Side-chain replacements in a helical minibinder against a Uma2 family endonuclease

A tyrosine in a loop near the start of the target chain is the most distinctive residue of this site, because it offers an aromatic ring and a polar hydroxyl on the same side chain. The target is a Uma2 family endonuclease from a Paludibacteraceae bacterium, and the modelled sequence may be one domain of it. The structures and binding effects described here were all computed; none was measured.

Target sequence: MGLLDNYSGIGMCPRPKWQHQNVIVRFICRAAVELQQQGLLLLSEATVTDDWEDLAPDLVVFSPDMEPLCIIEITTHAQCNTIIRKCYELMERFPEAEYFVYDYERQTLYQYDGENDEWLSSSEYILVSKYLNKAMMEYLQN
Starting design, a minibinder of 77 residues: GLTPEEELDAKLKALFASLDEFSPREIKFIAQMIARDNIADGRYDLAVKAMETAKAEGYFTSTKSPDQVAAEAERKQ

Predicted structure:
Amino acid sequence: MGLLDNYSGIGMCPRPKWQHQNVIVRFICRAAVELQQQGLLLLSEATVTDDWEDLAPDLVVFSPDMEPLCIIEITTHAQCNTIIRKCYELMERFPEAEYFVYDYERQTLYQYDGENDEWLSSSEYILVSKYLNKAMMEYLQN
Amino acid sequence: GLTPEEELDAKLKALFASLDEFSPREIKFIAQMIARDNIADGRYDLAVKAMETAKAEGYFTSTKSPDQVAAEAERKQ
């Protein structure tokens, strides 16, 4: 069905990867020292476990014991639902982790709210991680 | 071509008929994205309609969603 193509990711043309990488680098530059000062480890494109074929989110904050604490995915509008499916798979294994999805085309951040089983939007809320002192949009936005 | 309202109606009909492709959680998320797209395009009445339709289909319960609140506030501008 073509009516939902913008929400399913089916048939999408390849996107330039420089915007995706630019967000990742920006987040690292803005957040890494603050996280390191708490003894936390920020990695990009690392598998969530020692299995090199495991899921690898764009950004993960790990505890000193290498447990995922905060998972951040960087995506386009059309791929948001595909990324949400990935997050739901990760939540079955790491239900205590924070989950953020950033749409760099719309400059909109989503955070999973497990109490209501829904995703909160930065267009409506100031979204924060408990591991960082500023609003998450300040670490991600241009 | 279709009016924006006719286009919205067709999208919502396709969405709520798509349980063979999307889980209920995914349909809920896509409904919110459709509403947010209409907010971004300045069509706040259609964003409200999208969320009211999704609530009528059972995907949101008794309270106004944050998207509905934002869309109603912008419409009064």

The tyrosine is Y7 of the target. In the starting model it was met by I30, I34, M33 and D37, all on helix 2 of the binder. Further along that helix, F29 lay among target C80, I84, Y110 and W119, while R25, E26 and K28 paired with target D117, R85 and E118. Helix 1 of the binder supplied A14 and L15 against target L4, and helix 4 approached target E124. Each round below replaced binder residues in the template, the best design so far.

Round 1 combined A17→G, I34→W, P66→L and K76→R. In the template, I34 rested against target Y7 and P66 against target E124 and Y125, whereas A17 and K76 had no lasting contact with the target. The set was disfavored by the calculation, and the template stayed as it was. The model gave no trustworthy placement for the variant, so its new contacts are unknown. One possible reason is that tryptophan is much larger than isoleucine and may not have fitted beside Y7.

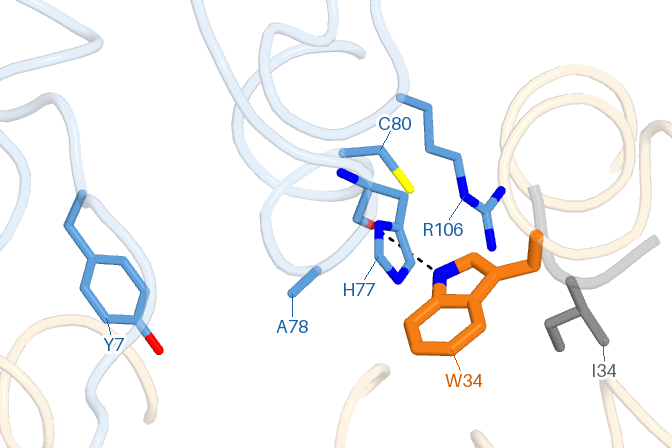
Close-up of I34→W, with the old side chain in gray, the new one in orange and target residues Y7, H77, A78, C80 and R106 in blue. Each close-up shows one of several predicted models, with close polar atoms joined by dashes; the text counts only contacts that most of the models share.

Round 2 brought together E21→Y, E26→T, I30→W and I34→L. The backbone of E21 hydrogen-bonded to target R85, and the E26 side chain formed a salt bridge with the same arginine while also touching N81. I30 sat against target Y7 and N81, and I34 against Y7. The calculation disfavored this combination too, and the template was kept. The binder's position was again uncertain. Threonine has no charge to offer R85, which may have contributed, though the four changes cannot be separated.

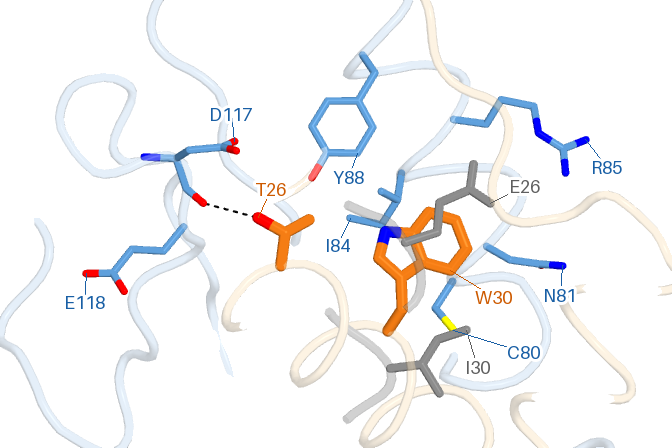
Close-up of I30→W and E26→T, with target residues C80, N81, I84, R85, Y88, D117 and E118.

Round 3 tested L15→F, F22→M, E26→G and P66→F. Here L15 touched target L4, F22 touched S8 and R85, E26 held its salt bridge with R85, and P66 lay against E124 and Y125. The result was disfavored by the calculation, leaving the template unchanged. No reliable pose was available from which to read new contacts. Glycine, like the threonine of round 2, removes the negative charge facing R85, a plausible but unproven part of the loss.

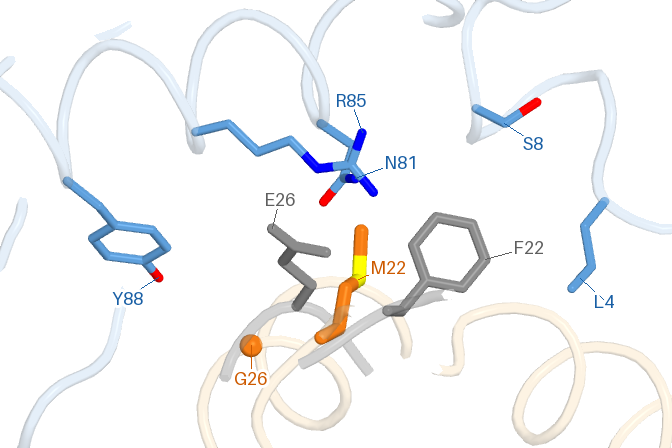
Close-up of F22→M and E26→G, the variant laid onto the earlier design's pose, with target residues L4, S8, N81, R85 and Y88.

Round 4 joined K11→M, K28→T, F29→E and D67→N. K11 made only light contact with target L3, L4 and Y7. K28 formed a salt bridge with E118 and a hydrogen bond to the backbone of D117, F29 filled the space among C80, I84, Y110 and W119, and D67 stood near E124, which carries the same charge. This set was disfavored, and the template remained in place. The variant's placement could not be trusted. A likely contributor is the charged glutamate put where F29 had met largely nonpolar and aromatic side chains.

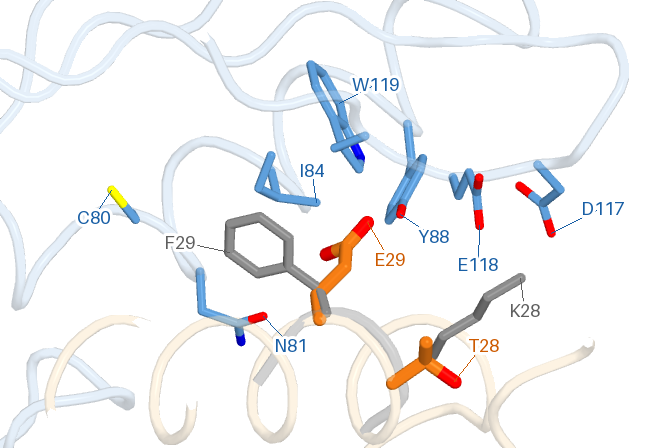
Close-up of F29→E and K28→T, the variant laid onto the earlier design's pose, with target residues C80, N81, I84, Y88, D117, E118 and W119.

Round 5 consisted of A10→K, K11→P, E21→D and D67→L. A10 grazed target L3, K11 lightly touched L3, L4 and Y7, the E21 backbone was hydrogen-bonded to R85, and D67 was close to the like-charged E124. Once more the calculation disfavored the change, and the template did not move. The model was unsure where the variant sat. The contacts do not explain the result, since the replaced side chains made little direct contact with the target.

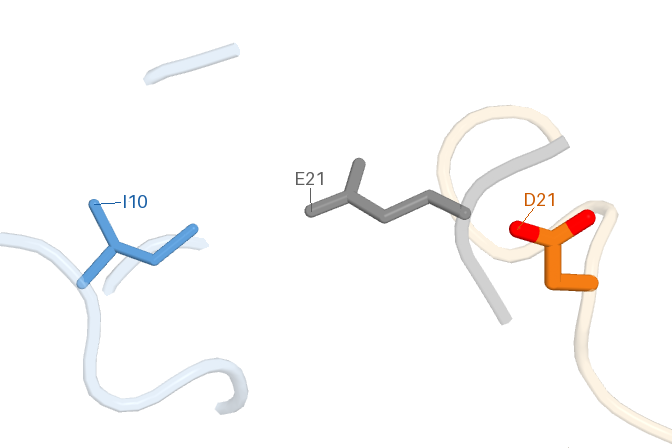
Close-up of E21→D, the variant laid onto the earlier design's pose, with target residue I10.

Round 6 was a pair, I30→L and D37→S. I30 touched target Y7 and N81. D37 did more: it hydrogen-bonded to Y7 and H77, lay against Y7, and formed a salt bridge with R106. The pair was disfavored by the calculation, so the template was retained. The replacements' own contacts could not be assigned with confidence. Serine is polar but uncharged, so the lost salt bridge with R106 is a reasonable suspect.

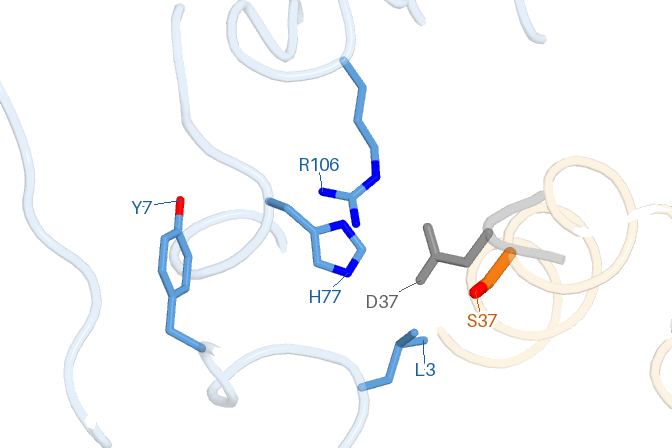
Close-up of D37→S, with target residues L3, Y7, H77 and R106.

Round 7 paired A14→E with D67→K. A14 was in contact with target L4, and D67 sat near the like charge of E124. The calculation neither favored nor disfavored the pair to any real extent, and the template was kept. E14 now touched both L3 and L4, while K67 found no lasting partner. Removing the like charge near E124 may have helped too little to show, given that the new lysine did not settle against the target.

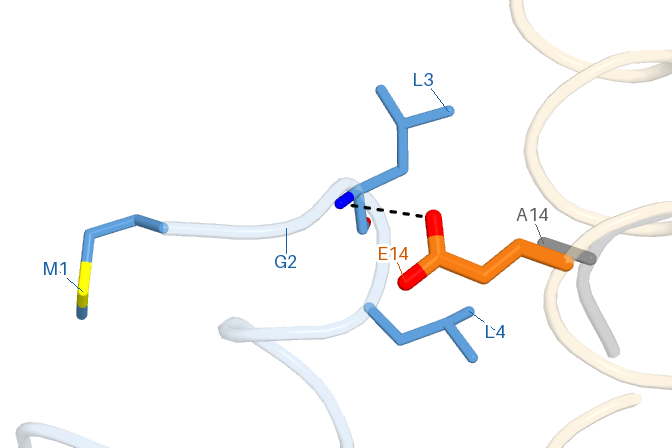
Close-up of A14→E, with target residues M1, G2, L3 and L4.

Round 8 combined A31→V, Q32→T, R36→Q and D41→E. A31 and D41 had no steady contact with the target, and Q32 only brushed W119. R36 lay against Y110 and S121 and formed a salt bridge with E124. This set was favored by the calculation, and all four replacements entered the template. T32 now rested on Y110. Q36 gave up the salt bridge but kept Y110 and S121 and gained hydrogen bonds to S121 and S123. Elsewhere, F29 reached N81 and F60 reached E118, while F22 lost R85. An uncharged polar side chain may suit the serines near position 36, although the gain belongs to the set as a whole.

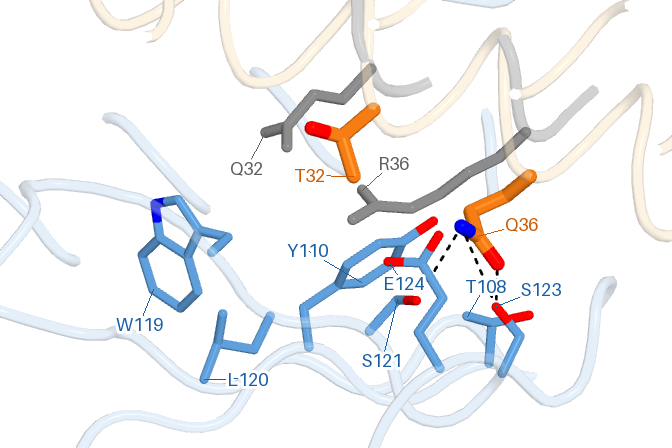
Close-up of R36→Q and Q32→T, with target residues T108, Y110, W119, L120, S121, S123 and E124.

Round 9 applied A10→R, L19→P, N38→L and A73→V to the new template. A10 came near L3 only loosely, and the other three residues did not touch the target. The calculation disfavored the group, and the template was unchanged. R10 made the same loose approach to L3, and the other new residues still had no target contact. The contacts therefore do not explain the loss.

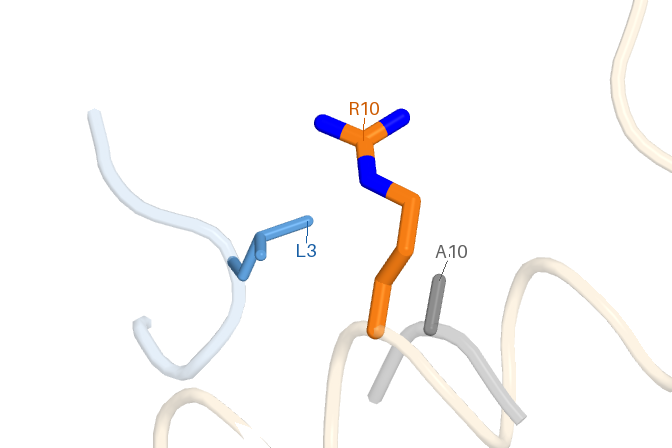
Close-up of A10→R, with target residue L3.

Round 10 changed I34→F and Q68→M. I34 contacted target Y7, and Q68 had no settled contact. The calculation strongly disfavored the pair, and the template was kept. The variant had no dependable pose. Phenylalanine is bulkier than isoleucine and may have crowded the space at Y7, but this round alone could not separate it from Q68→M.

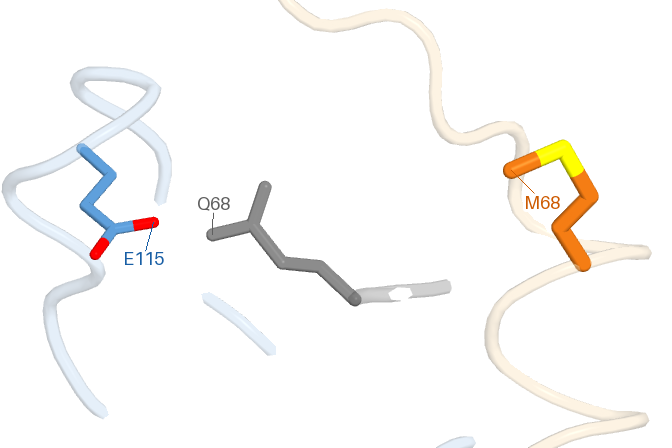
Close-up of Q68→M, the variant laid onto the earlier design's pose, with target residue E115.

Round 11 kept I34→F but joined it to K49→R. As before, I34 was the residue touching Y7, while K49, on helix 3, had no target contact. This pair too was strongly disfavored, and the template stood. The model could not place the variant securely. With I34→F common to both rounds and its partners different, the added bulk at position 34 is the more likely cause, though not an isolated one.

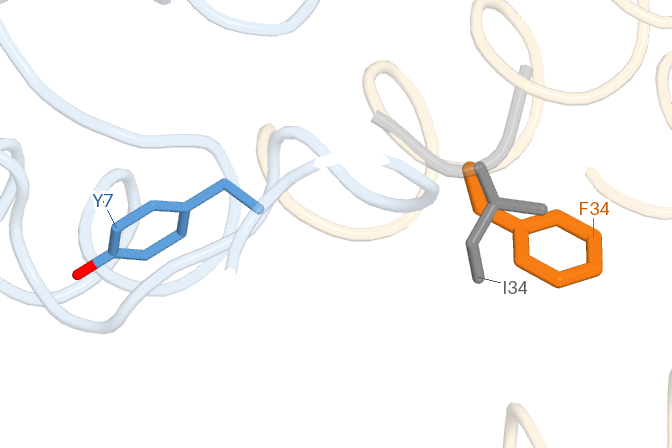
Close-up of I34→F, with target residue Y7.

Round 12 united A14→N, I30→A, I39→S and F60→V. A14 touched L4, I30 lay against Y7 and N81, I39 came only slightly near S123 and E124, and F60 covered part of E118. The set was disfavored by a wide margin in the calculation, and the template was not altered. Its pose was unreliable. Three of the four replacements shortened a nonpolar side chain, so lost nonpolar surface is a fair inference.

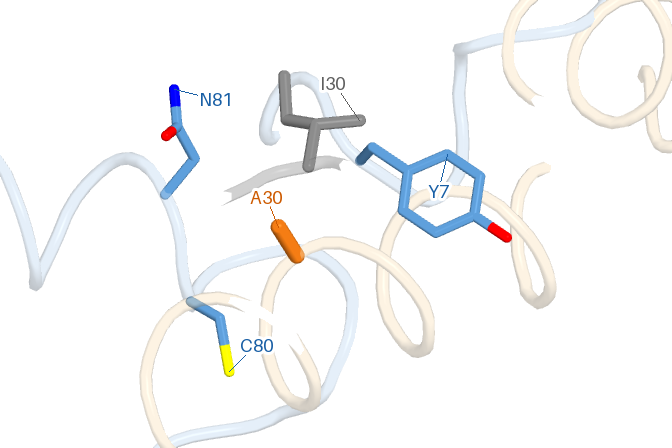
Close-up of I30→A, the variant laid onto the earlier design's pose, with target residues Y7, C80 and N81.

Round 13 tried A14→R, K28→P, M33→S and Q68→A. A14 was against L4, K28 hydrogen-bonded to the backbone of D117, M33 touched Y7 and C80, and Q68 had no firm contact. The outcome was strongly disfavored, and the template was left alone. No new contact could be read with confidence. Proline cannot replace the charge of K28, and serine is smaller and more polar than M33; either may have mattered.

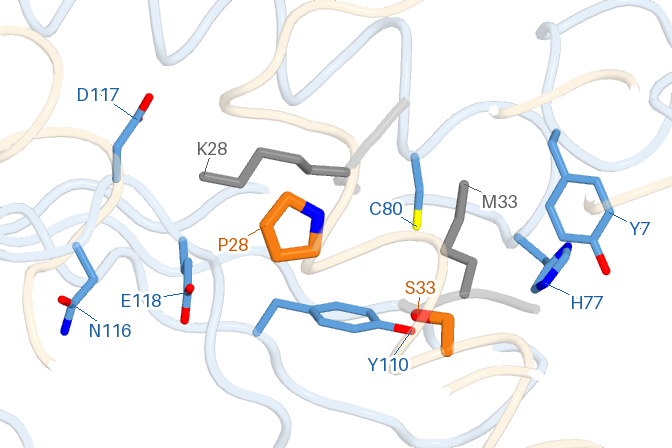
Close-up of M33→S and K28→P, the variant laid onto the earlier design's pose, with target residues Y7, H77, C80, Y110, N116, D117 and E118.

Round 14 comprised P66→L and E74→R, both on helix 4. Neither original residue had a lasting contact with the target in this template. The pair was strongly favored by the calculation, and both replacements were carried forward. L66 and R74 did not touch the target either. Elsewhere, K28 met E118, M33 met Y110 and Q36 met T108, while E26 lost N81 and Q36 lost Y110 and its hydrogen bond to S123. These mixed shifts do not explain so large a gain.

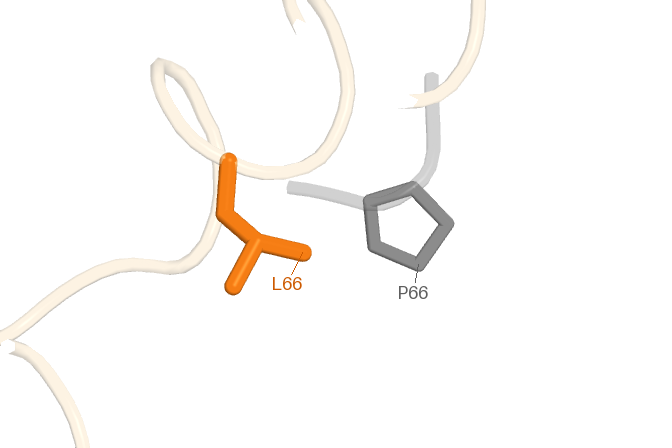
Close-up of P66→L, the old binder laid onto the new pose, with no target residue close enough to be drawn.

Round 15 replaced two aromatics, F22→L and F29→L. F22 touched S8, and F29 was surrounded by C80, N81, I84, Y110 and W119. The calculation strongly disfavored the change, and the template was retained. L29 kept N81, I84 and W119 but lost C80 and Y110, and L22 only skimmed R85. K28 gained a salt bridge with E118 and E72 a hydrogen bond to S122, yet A14, E26 and I30 lost contacts with L4, R85 and N81. Leucine is smaller than phenylalanine and not aromatic, which probably left this region less well filled.

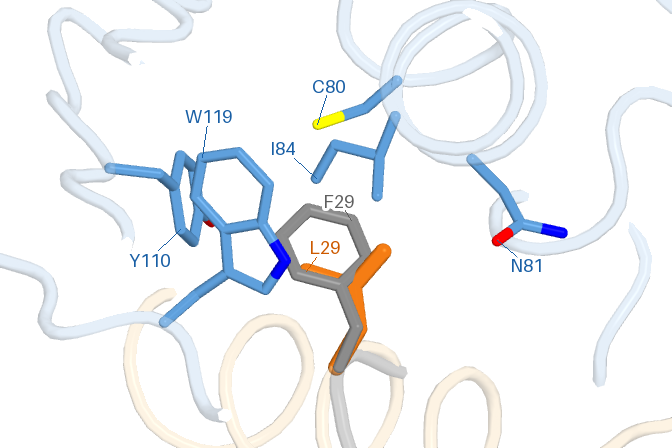
Close-up of F29→L, with target residues C80, N81, I84, Y110 and W119.

Round 16 made M33→V and Q68→A. M33 touched Y7, H77, C80 and Y110, and Q68 now lay against I126. The calculation showed no clear preference, so the template was kept. V33 held Y7, H77 and Y110 without C80, and A68 reached S121 only faintly. Valine is shorter than methionine but still nonpolar, which may be why so much of the contact survived.

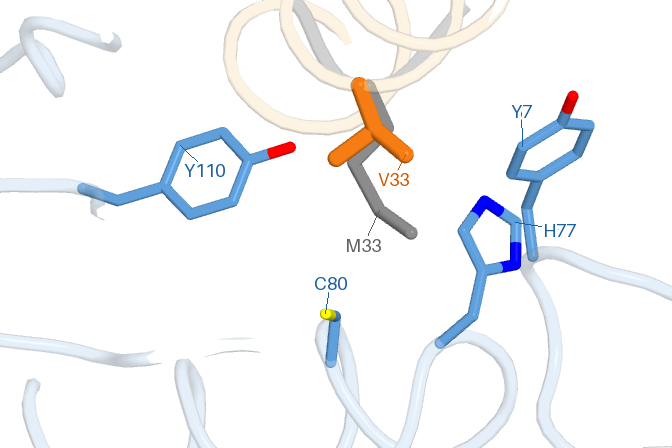
Close-up of M33→V, with target residues Y7, H77, C80 and Y110.

Round 17 introduced L15→I and F22→Y. L15 was in contact with L4 and F22 with S8. The pair came out level with the template, which was therefore not replaced. I15 still rested on L4, and Y22 had slight contacts with L4, S8, N81 and R85. Both replacements stayed close to the originals in character, one nonpolar and the other aromatic, which fits the small effect.

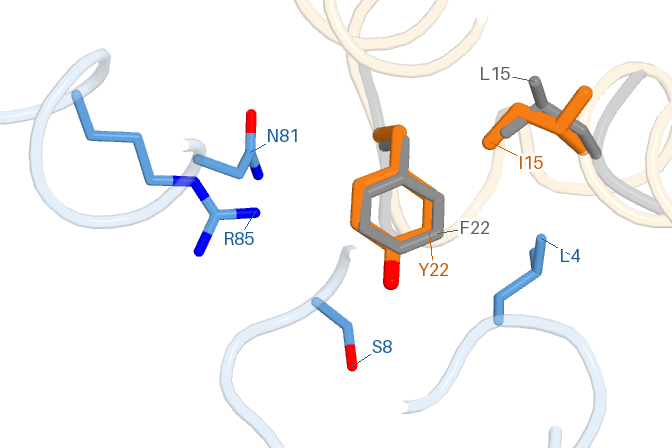
Close-up of F22→Y and L15→I, with target residues L4, S8, N81 and R85.

The best design overall was the template from round 14, carrying A31→V, Q32→T, R36→Q, D41→E, P66→L and E74→R. The calculation strongly favored it over the starting design.

Sequence of the best design: GLTPEEELDAKLKALFASLDEFSPREIKFIVTMIAQDNIAEGRYDLAVKAMETAKAEGYFTSTKSLDQVAAEARRKQ

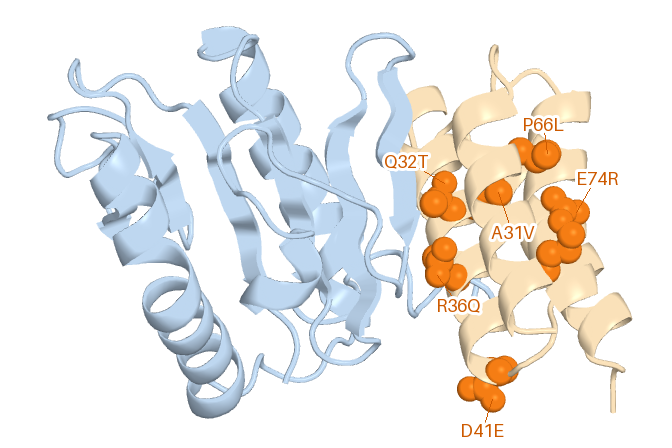
The whole final complex, with the target in pale blue, the binder in pale orange and the side chains that differ from the start shown as orange spheres.

The predictions favor a binder whose helix 2 carries most of the interface. At position 29 they favor a large aromatic side chain among C80, N81, I84, Y110 and W119; glutamate and leucine there both appeared in disfavored sets. Next to Y7, position 34 is best left as isoleucine: leucine, tryptophan and phenylalanine all came with losses, and the case is strongest against phenylalanine, which failed with two different partners. Position 30 also favors its isoleucine, with the same caution about combined changes. Position 33 needs a nonpolar side chain but not necessarily methionine, since valine cost little.

Charge should match the target. An acid at position 37 faces R106 and also bonds to Y7 and H77, an acid at 26 faces R85, and a lysine at 28 serves D117 and E118. Every set that removed one of these was disfavored, though none tested it alone. R25, which pairs with D117, was never replaced. At position 36, an uncharged polar side chain is a good candidate for the serine-lined strand.

At the edges, position 15 favors a modest nonpolar residue against L4, and position 22 accepted tyrosine in place of phenylalanine. Position 14 accepted glutamate, while asparagine and arginine there came only in losing sets. On helix 4, basic residues at 64, 75 and 76 lie near D113, E124 and S123 in the final model, so added acids near E124 are best avoided. Leucine at 66 belonged to one disfavored set and one strongly favored set, so its value appears to depend on the accompanying changes and the template.